Scientist: What surface does the binder cover on our target, a sigma-70 family RNA polymerase sigma factor from Eubacteriales?

Colleague: A helical face that mixes charged side chains with leucines and a tryptophan. Every structure and outcome we discuss is computed, not measured.

Scientist: The target sequence is MRKEILEEYIDACELVKETEEDIKYLKKKKRVLETGEGPGNKYSNADNYMKATGREDVLEKDWQLHLEEKLLEERKKNAERVKLQAEEFLNTVPARMQRIIRFKVFQRLTWEAVAVKMGRGATGESVKKEYFRFLNEN

The starting binder, an 80-residue minibinder, is NIEEAVEDLVRKVESGEGDPEDLEKEIRKLVKRLIRRLFNGDLNPEEKEEIDNNLQRLAQLLIILFRRMRRRRRRRRRRQ

A model of the two together, with the target as the first chain:
């Protein structure tokens, strides 16, 4: 359960980000339906149909938003749970590698930024190689 | 009957019975039926609340299904 937990945490964070983007998209689509300006106005008998169709589609988007917001809460909680498991793993890791992993995985720094944090002539390339060598040995 | 369909889906999702993708499709179909009824129906407040409650239940079932789909992927990776 060692190195997989780091990948699991990265995936959990990406899923949170994707869910946030889905919510943003749904809010945009809902606004378009509420204004009636989207390319979806495909019928000529006009105001009554658009009002009826637009409102049902708005209700569906509202339900989808409710679902996505609940998913976001769950996915954030899952990311927090996985982070705690990753921290338990890190407690078994030598101090230098623990710092590298925390900068890269928890703070999401670029390898070059991690190297700046580590100092002592480290480069993004050297820190990246060190990280993957450690994961392959464990 | 809609209530029977919701209860059947609850049972299947909670027991792990059936294909998750098929269950997702059934849940989404039922959601569309409930929304159409809410929009087109001449409903009293109790009927609206019942539909709203069932819509919340169906949303929760999808959350459970999506959680389970992630577990199935993890088990497959470990066996390979």
């Amino acid at each position: 359960m060692r190195k997989e937990i780091l990948e699991e945490y990265i995936d959990a964070c990406e899923l949170v980000k994707e869910t946030e983007e889905d919510i943003k998209y749904l809010k945009k689509k809902k606004r378009v339906l509420e204004t009636g300006e989207g390319p979806g106005n495909k019928y000529s008998n006009a105001d009554n149909y658009m009002k009826a169709t637009g409102r049902e589609d708005v209700l569906e988007k509202d339900w989808q938003l409710h679902l996505e917001e609940k998913l976001l809460e769950e996915r954030k909680k899952n990311a927090e749970r996985v982070k705690l498991q990753a921290e338990e793993f890190l407690n078994t890791v030598p101090a230098r590698m623990q710092r590298i992993i925390r900068f890269k995985v928890f703070q999401r720094l670029t390898w070059e930024a991690v190297a700046v944090k580590m100092g002592r002539g480290a480069t993004g390339e050297s820190v990246k190689k060190e990280y993957f060598r450690f994961l392959n040995e464990n | 009957n809609i209530e029977e369909a919701v209860e059947d889906l609850v049972r299947k999702v909670e027991s792990g019975e059936g294909d998750p993708e098929d269950l997702e499709k059934e849940i989404r179909k039922l959601v569309k039926r409930l929304i159409r009824r809410l929009f087109n129906g001449d409903l009293n407040p109790e009927e609206k609340e019942e539909i709203d409650n069932n819509l919340q239940r169906l949303a929760q079932l999808l959350i459970i299904l999506f959680r389970r789909m992630r577990r199935r992927r993890r088990r497959r990776r470990r066996r390979q």

Say whether Lys32Leu, in the binder's second helix, raises binding.

Colleague: It doesn't; predicted binding falls. Lys32 only grazes target Glu60, and leucine leaves no reliable bound structure. A positive charge may suit that acidic neighbor better.

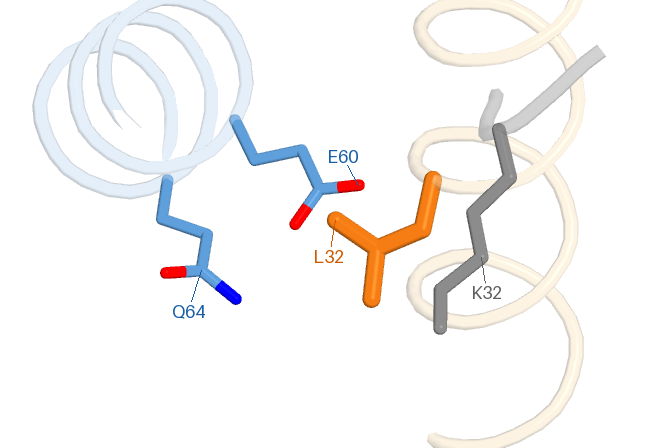
Lys32Leu near target Glu60 and Gln64, with the old side chain gray, the new orange and target residues blue. Here and below, any dashes link polar atoms that lie close in one sampled model; only those that persist from model to model count as bonds in the text.

Scientist: Does the Val31Phe variant lose affinity?

Colleague: Yes, a great deal, by prediction. Val31 rests against target Trp63, while the variant finds no convincing placement. The ring is probably too bulky.

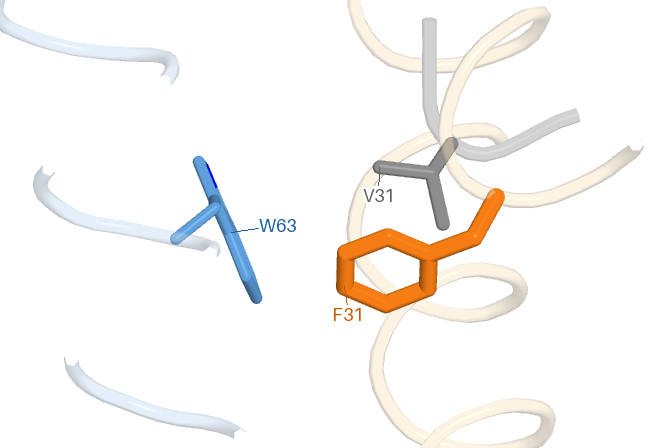
Val31Phe beside target Trp63.

Scientist: How does binding shift, if at all, with Ile35Gln?

Colleague: Sharply downward in the model. Ile35 lies against target Leu59 and Glu60, and with glutamine the docking becomes uncertain. A polar amide likely covers that leucine poorly.

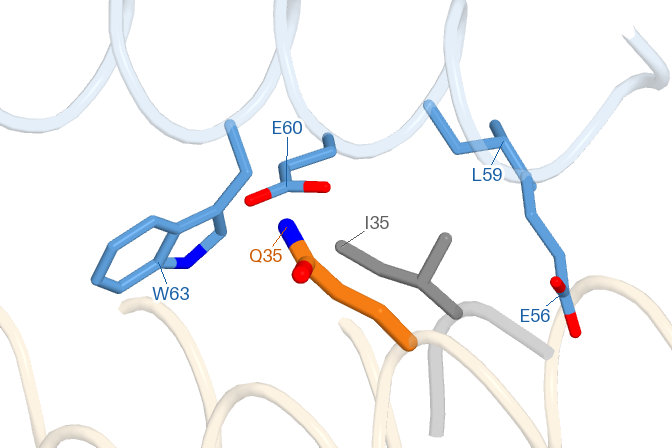
Ile35Gln with target Glu56, Leu59, Glu60 and Trp63.

Scientist: Would Leu58Ala, in the third helix, be a step backward?

Colleague: Yes, predicted binding worsens greatly, with no dependable complex. Leu58 hardly reaches target Trp63, so contacts don't explain it. Perhaps it supports the binder's fold.

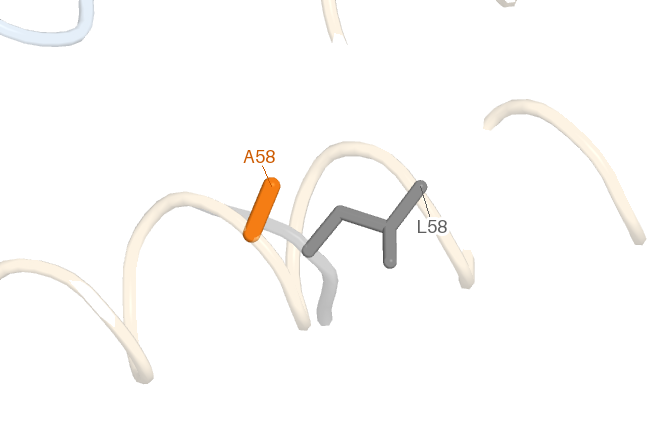
Leu58Ala, with no target residue close enough to draw.

Scientist: True or false: Gln56Glu would favor binding.

Colleague: True, as predicted. The binder's Gln56 has no lasting partner, whereas glutamate touches and hydrogen-bonds to target His66 and forms a salt bridge with target Lys70. Complementary charge plausibly helps. This becomes the best design so far, and we build on it.

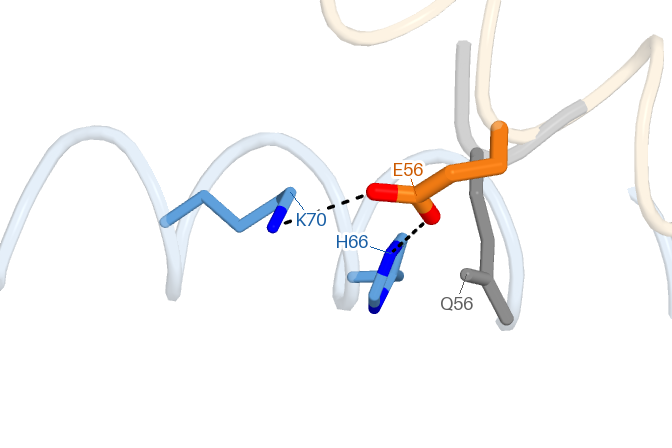
Gln56Glu with target His66 and Lys70.

Scientist: In your opinion, does Leu62Ala push affinity up or down?

Colleague: Down, computationally. Leu62 contacts target Trp63 and Leu67, and alanine keeps only Leu67. Binder Ile27, Ile35 and Phe66 pick up contacts, but apparently not enough to compensate.

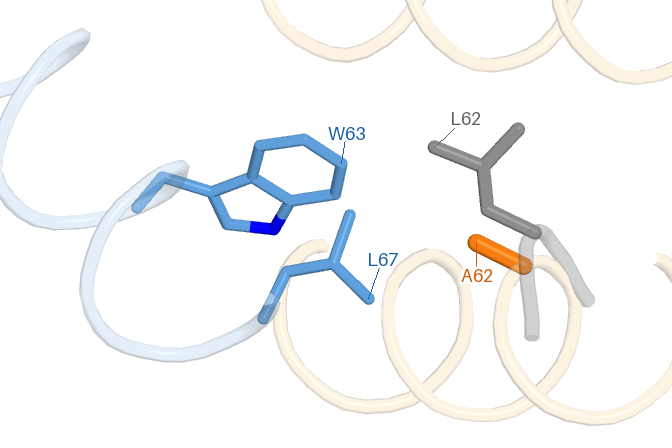
Leu62Ala beside target Trp63 and Leu67.

Scientist: Say whether Ile63Leu raises binding.

Colleague: It doesn't; it lowers predicted binding steeply. Binder Ile63 nestles among target Leu67, Lys70 and Leu71, and leucine yields no trustworthy arrangement. The two are equally greasy, so shape presumably matters.

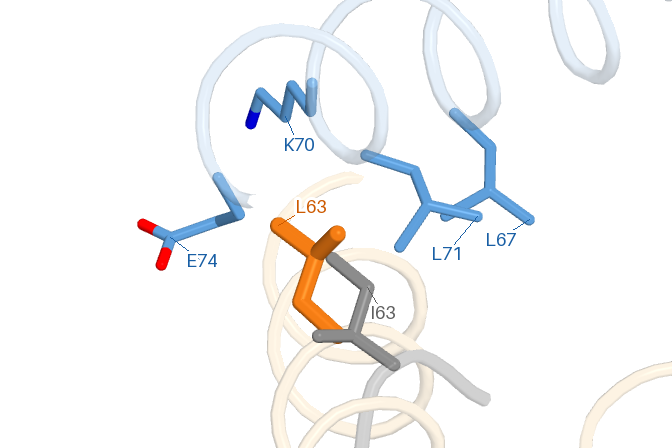
Ile63Leu with target Leu67, Lys70, Leu71 and Glu74.

Scientist: Does the Ala59Ile variant lose affinity?

Colleague: Yes, the predicted loss is large. Binder Ala59 sits against target Trp63, and the variant has no settled binding position. Isoleucine may be more than this space can hold.

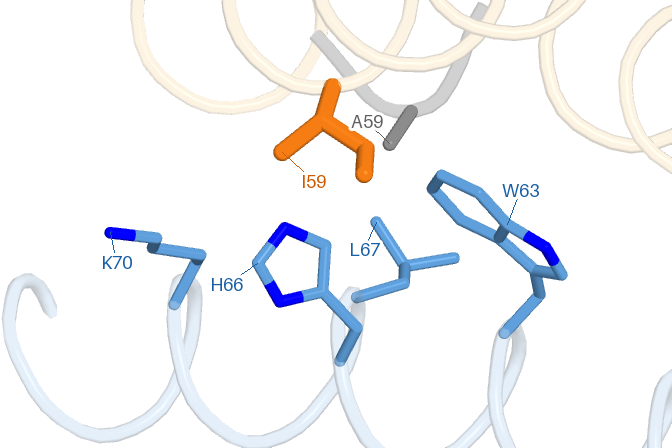
Ala59Ile with target Trp63, His66, Leu67 and Lys70.

Scientist: Could you tell me how binding shifts with Lys32Phe/Ala59Gly/Ile63Met/Arg67Leu?

Colleague: Far downward, in the prediction. The original residues touch target Glu60, Trp63 and the Leu67 patch, and Arg67 pairs with target Glu74. The variant doesn't dock convincingly. Leucine cannot make that salt bridge and glycine tends to loosen helices, but no single substitution can be blamed.

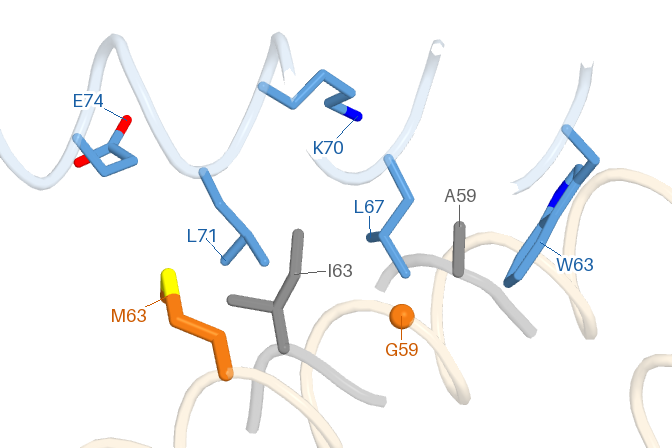
Ile63Met and Ala59Gly with target Trp63, Leu67, Lys70, Leu71 and Glu74.

Scientist: Would Phe39Val, in the second helix, be a step backward?

Colleague: No, a predicted step forward. Valine keeps phenylalanine's contacts with target Ala52, Arg55 and Glu56 but gives up Leu59. Binder Ile35 now touches target Glu56, Asn40 hydrogen-bonds to it, and binder Arg67 packs against target Glu74. A compact side chain may let the helix settle better. This is now the best design so far.

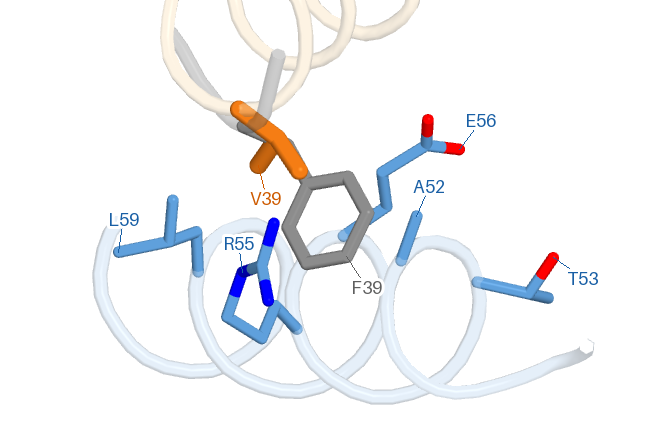
Phe39Val with target Ala52, Thr53, Arg55, Glu56 and Leu59.

Scientist: True or false: Leu62Arg would favor binding.

Colleague: False; it is expected to disfavor binding strongly. Arginine keeps target Leu67 but loses Trp63, and a long, charged side chain probably suits this hydrophobic spot badly.

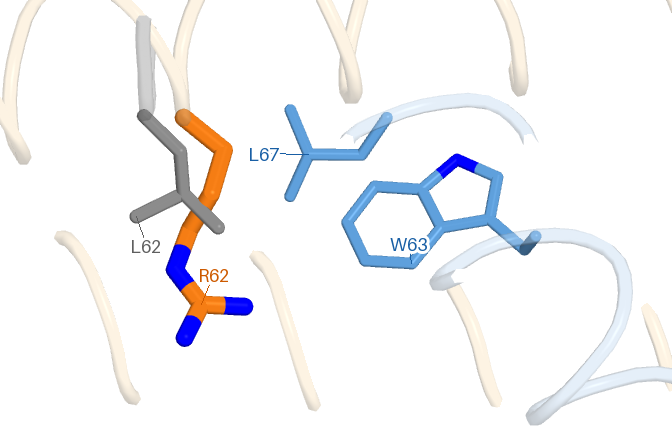
Leu62Arg beside target Trp63 and Leu67.

Scientist: Does Leu55Met/Phe66Trp/Arg67Lys/Arg74Gln push affinity up or down?

Colleague: Down, the model says. Met55 preserves the packing and backbone hydrogen bond with target Trp63, Trp66 adds target Leu67 to Leu71, and Lys67 still pairs with target Glu74. Gln74 loses the salt bridge to target Glu8, a possible cause that this combination cannot isolate.

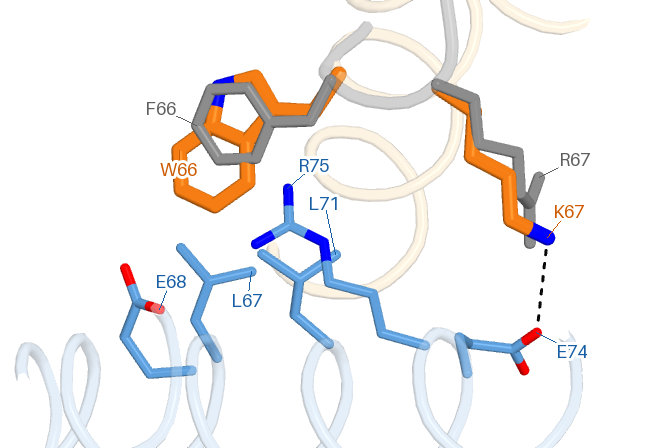
Phe66Trp and Arg67Lys with target Leu67, Glu68, Leu71, Glu74 and Arg75.

Scientist: Say whether Ile35Asn/Leu55Val/Leu58Met/Arg74Tyr raises binding.

Colleague: It doesn't; computed binding drops heavily. Asn35 keeps target Leu59 but loses Glu56 and Glu60, and Tyr74 trades the salt bridge with target Glu8 for contact with Leu15. Val55 and Met58 meet target Trp63 much as before, and other contacts rearrange. The losses echo earlier candidates at binder positions 35 and 74, though the blame can't be divided.

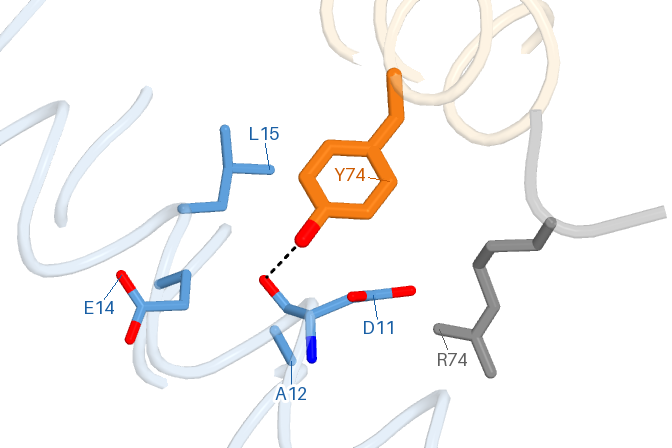
Arg74Tyr with target Asp11, Ala12, Glu14 and Leu15, the old binder laid onto the new pose.

Scientist: Does the Val39Gln variant lose affinity?

Colleague: Yes, predicted affinity declines. Glutamine hydrogen-bonds to the backbone of target Glu56 but loses Ala52. Binder Asn40's hydrogen bond and Arg67's packing disappear too. Like phenylalanine, it may be too long to let the helix settle.

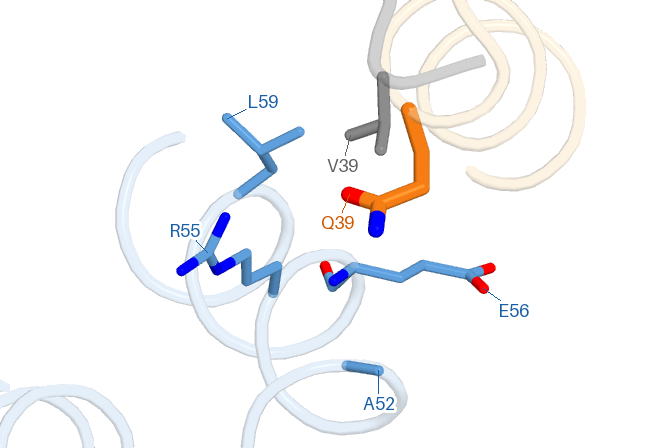
Val39Gln with target Ala52, Arg55, Glu56 and Leu59.

Scientist: How does binding shift with Ile63Met alone?

Colleague: It doesn't appreciably, in the model. Methionine keeps target Lys70 and Leu71 and exchanges Leu67 for Glu74. Its flexible chain may adapt where leucine cannot. The best design so far retains isoleucine.

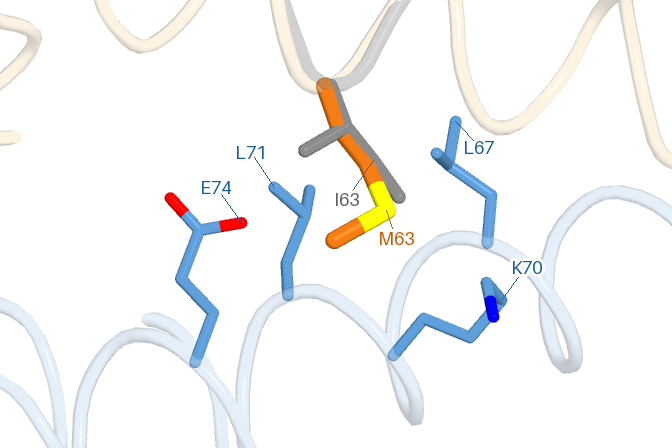
Ile63Met with target Leu67, Lys70, Leu71 and Glu74.

Scientist: Would Ile27Val/Ala59Thr/Leu62Ser/Arg70Tyr be a step backward?

Colleague: No, the prediction is a step forward, and all four are kept. Val27 and neighboring Arg28 now reach target Trp63. Thr59 hydrogen-bonds to that tryptophan and extends the packing to target His66 and Leu67. Ser62 keeps only target Leu67, while Tyr70 touches target Leu15 as arginine does. New contacts around the tryptophan may offset losing the binder's leucine, but no substitution earns the credit alone.

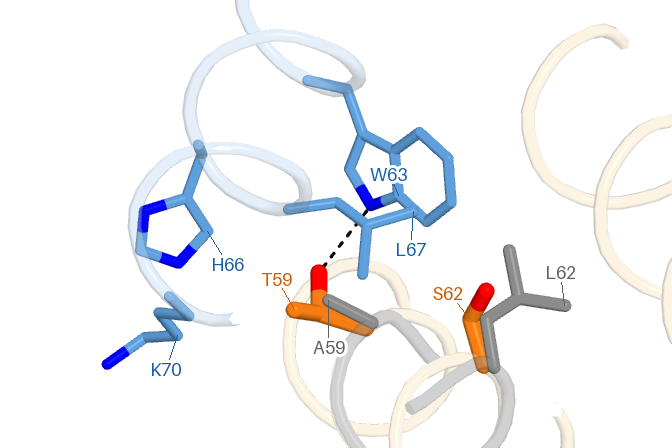
Ala59Thr and Leu62Ser with target Trp63, His66, Leu67 and Lys70.

Scientist: True or false: relative to the best design so far, Arg28Gln would favor binding.

Colleague: False; predicted binding is about the same. Arginine leans on target Trp63, whereas glutamine only brushes Trp63 and Gln64, and binder Arg36 loses its salt bridge to target Glu56. Neither contact seems decisive here, and Arg28 stays.

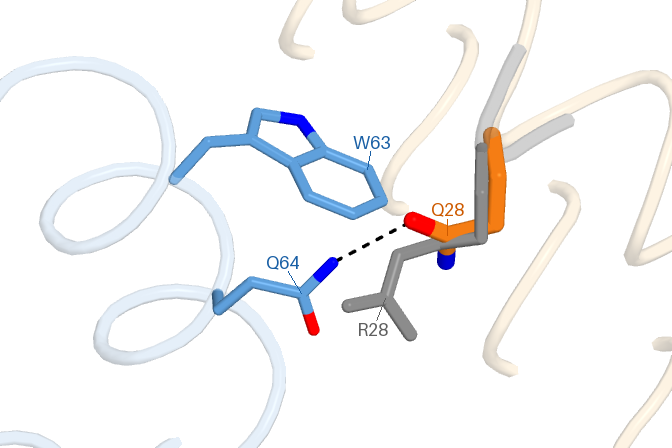
Arg28Gln near target Trp63 and Gln64.

Scientist: Which design is best overall?

Colleague: The one carrying Ile27Val/Phe39Val/Gln56Glu/Ala59Thr/Leu62Ser/Arg70Tyr. It is predicted to bind far better than the start, with a confidently modelled interface.

Its sequence is NIEEAVEDLVRKVESGEGDPEDLEKEVRKLVKRLIRRLVNGDLNPEEKEEIDNNLERLTQLSIILFRRMYRRRRRRRRRQ

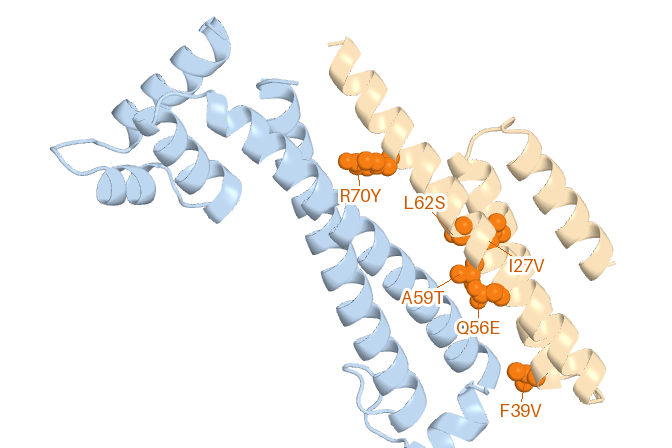
The final complex, with the target pale blue, the binder pale orange and side chains that differ from the start as orange spheres.

Scientist: So what does this target want from a binder?

Colleague: The predictions favor a close fit around target Trp63, from binder Val27, Val31, Leu55 and a small residue at 59, where threonine can add a hydrogen bond. They favor hydrophobic cover nearby: Ile35 on target Leu59, isoleucine or methionine at binder position 63 by target Leu71, and a compact valine at 39, with Leu58 retained behind them. Around that core they favor complementary polar groups, with binder Glu56 toward target His66, Lys32 by target Glu60, Arg67 toward target Glu74 and Arg74 toward target Glu8, though those arginines are never varied alone.

They disfavor bulk at binder positions 31 and 59, polar amides at 35, glutamine at 39, arginine at 62 and leucine at 32 or 63. Shrinking Leu62 is unfavorable as a lone change to alanine, and serine there is supported only alongside its companion substitutions.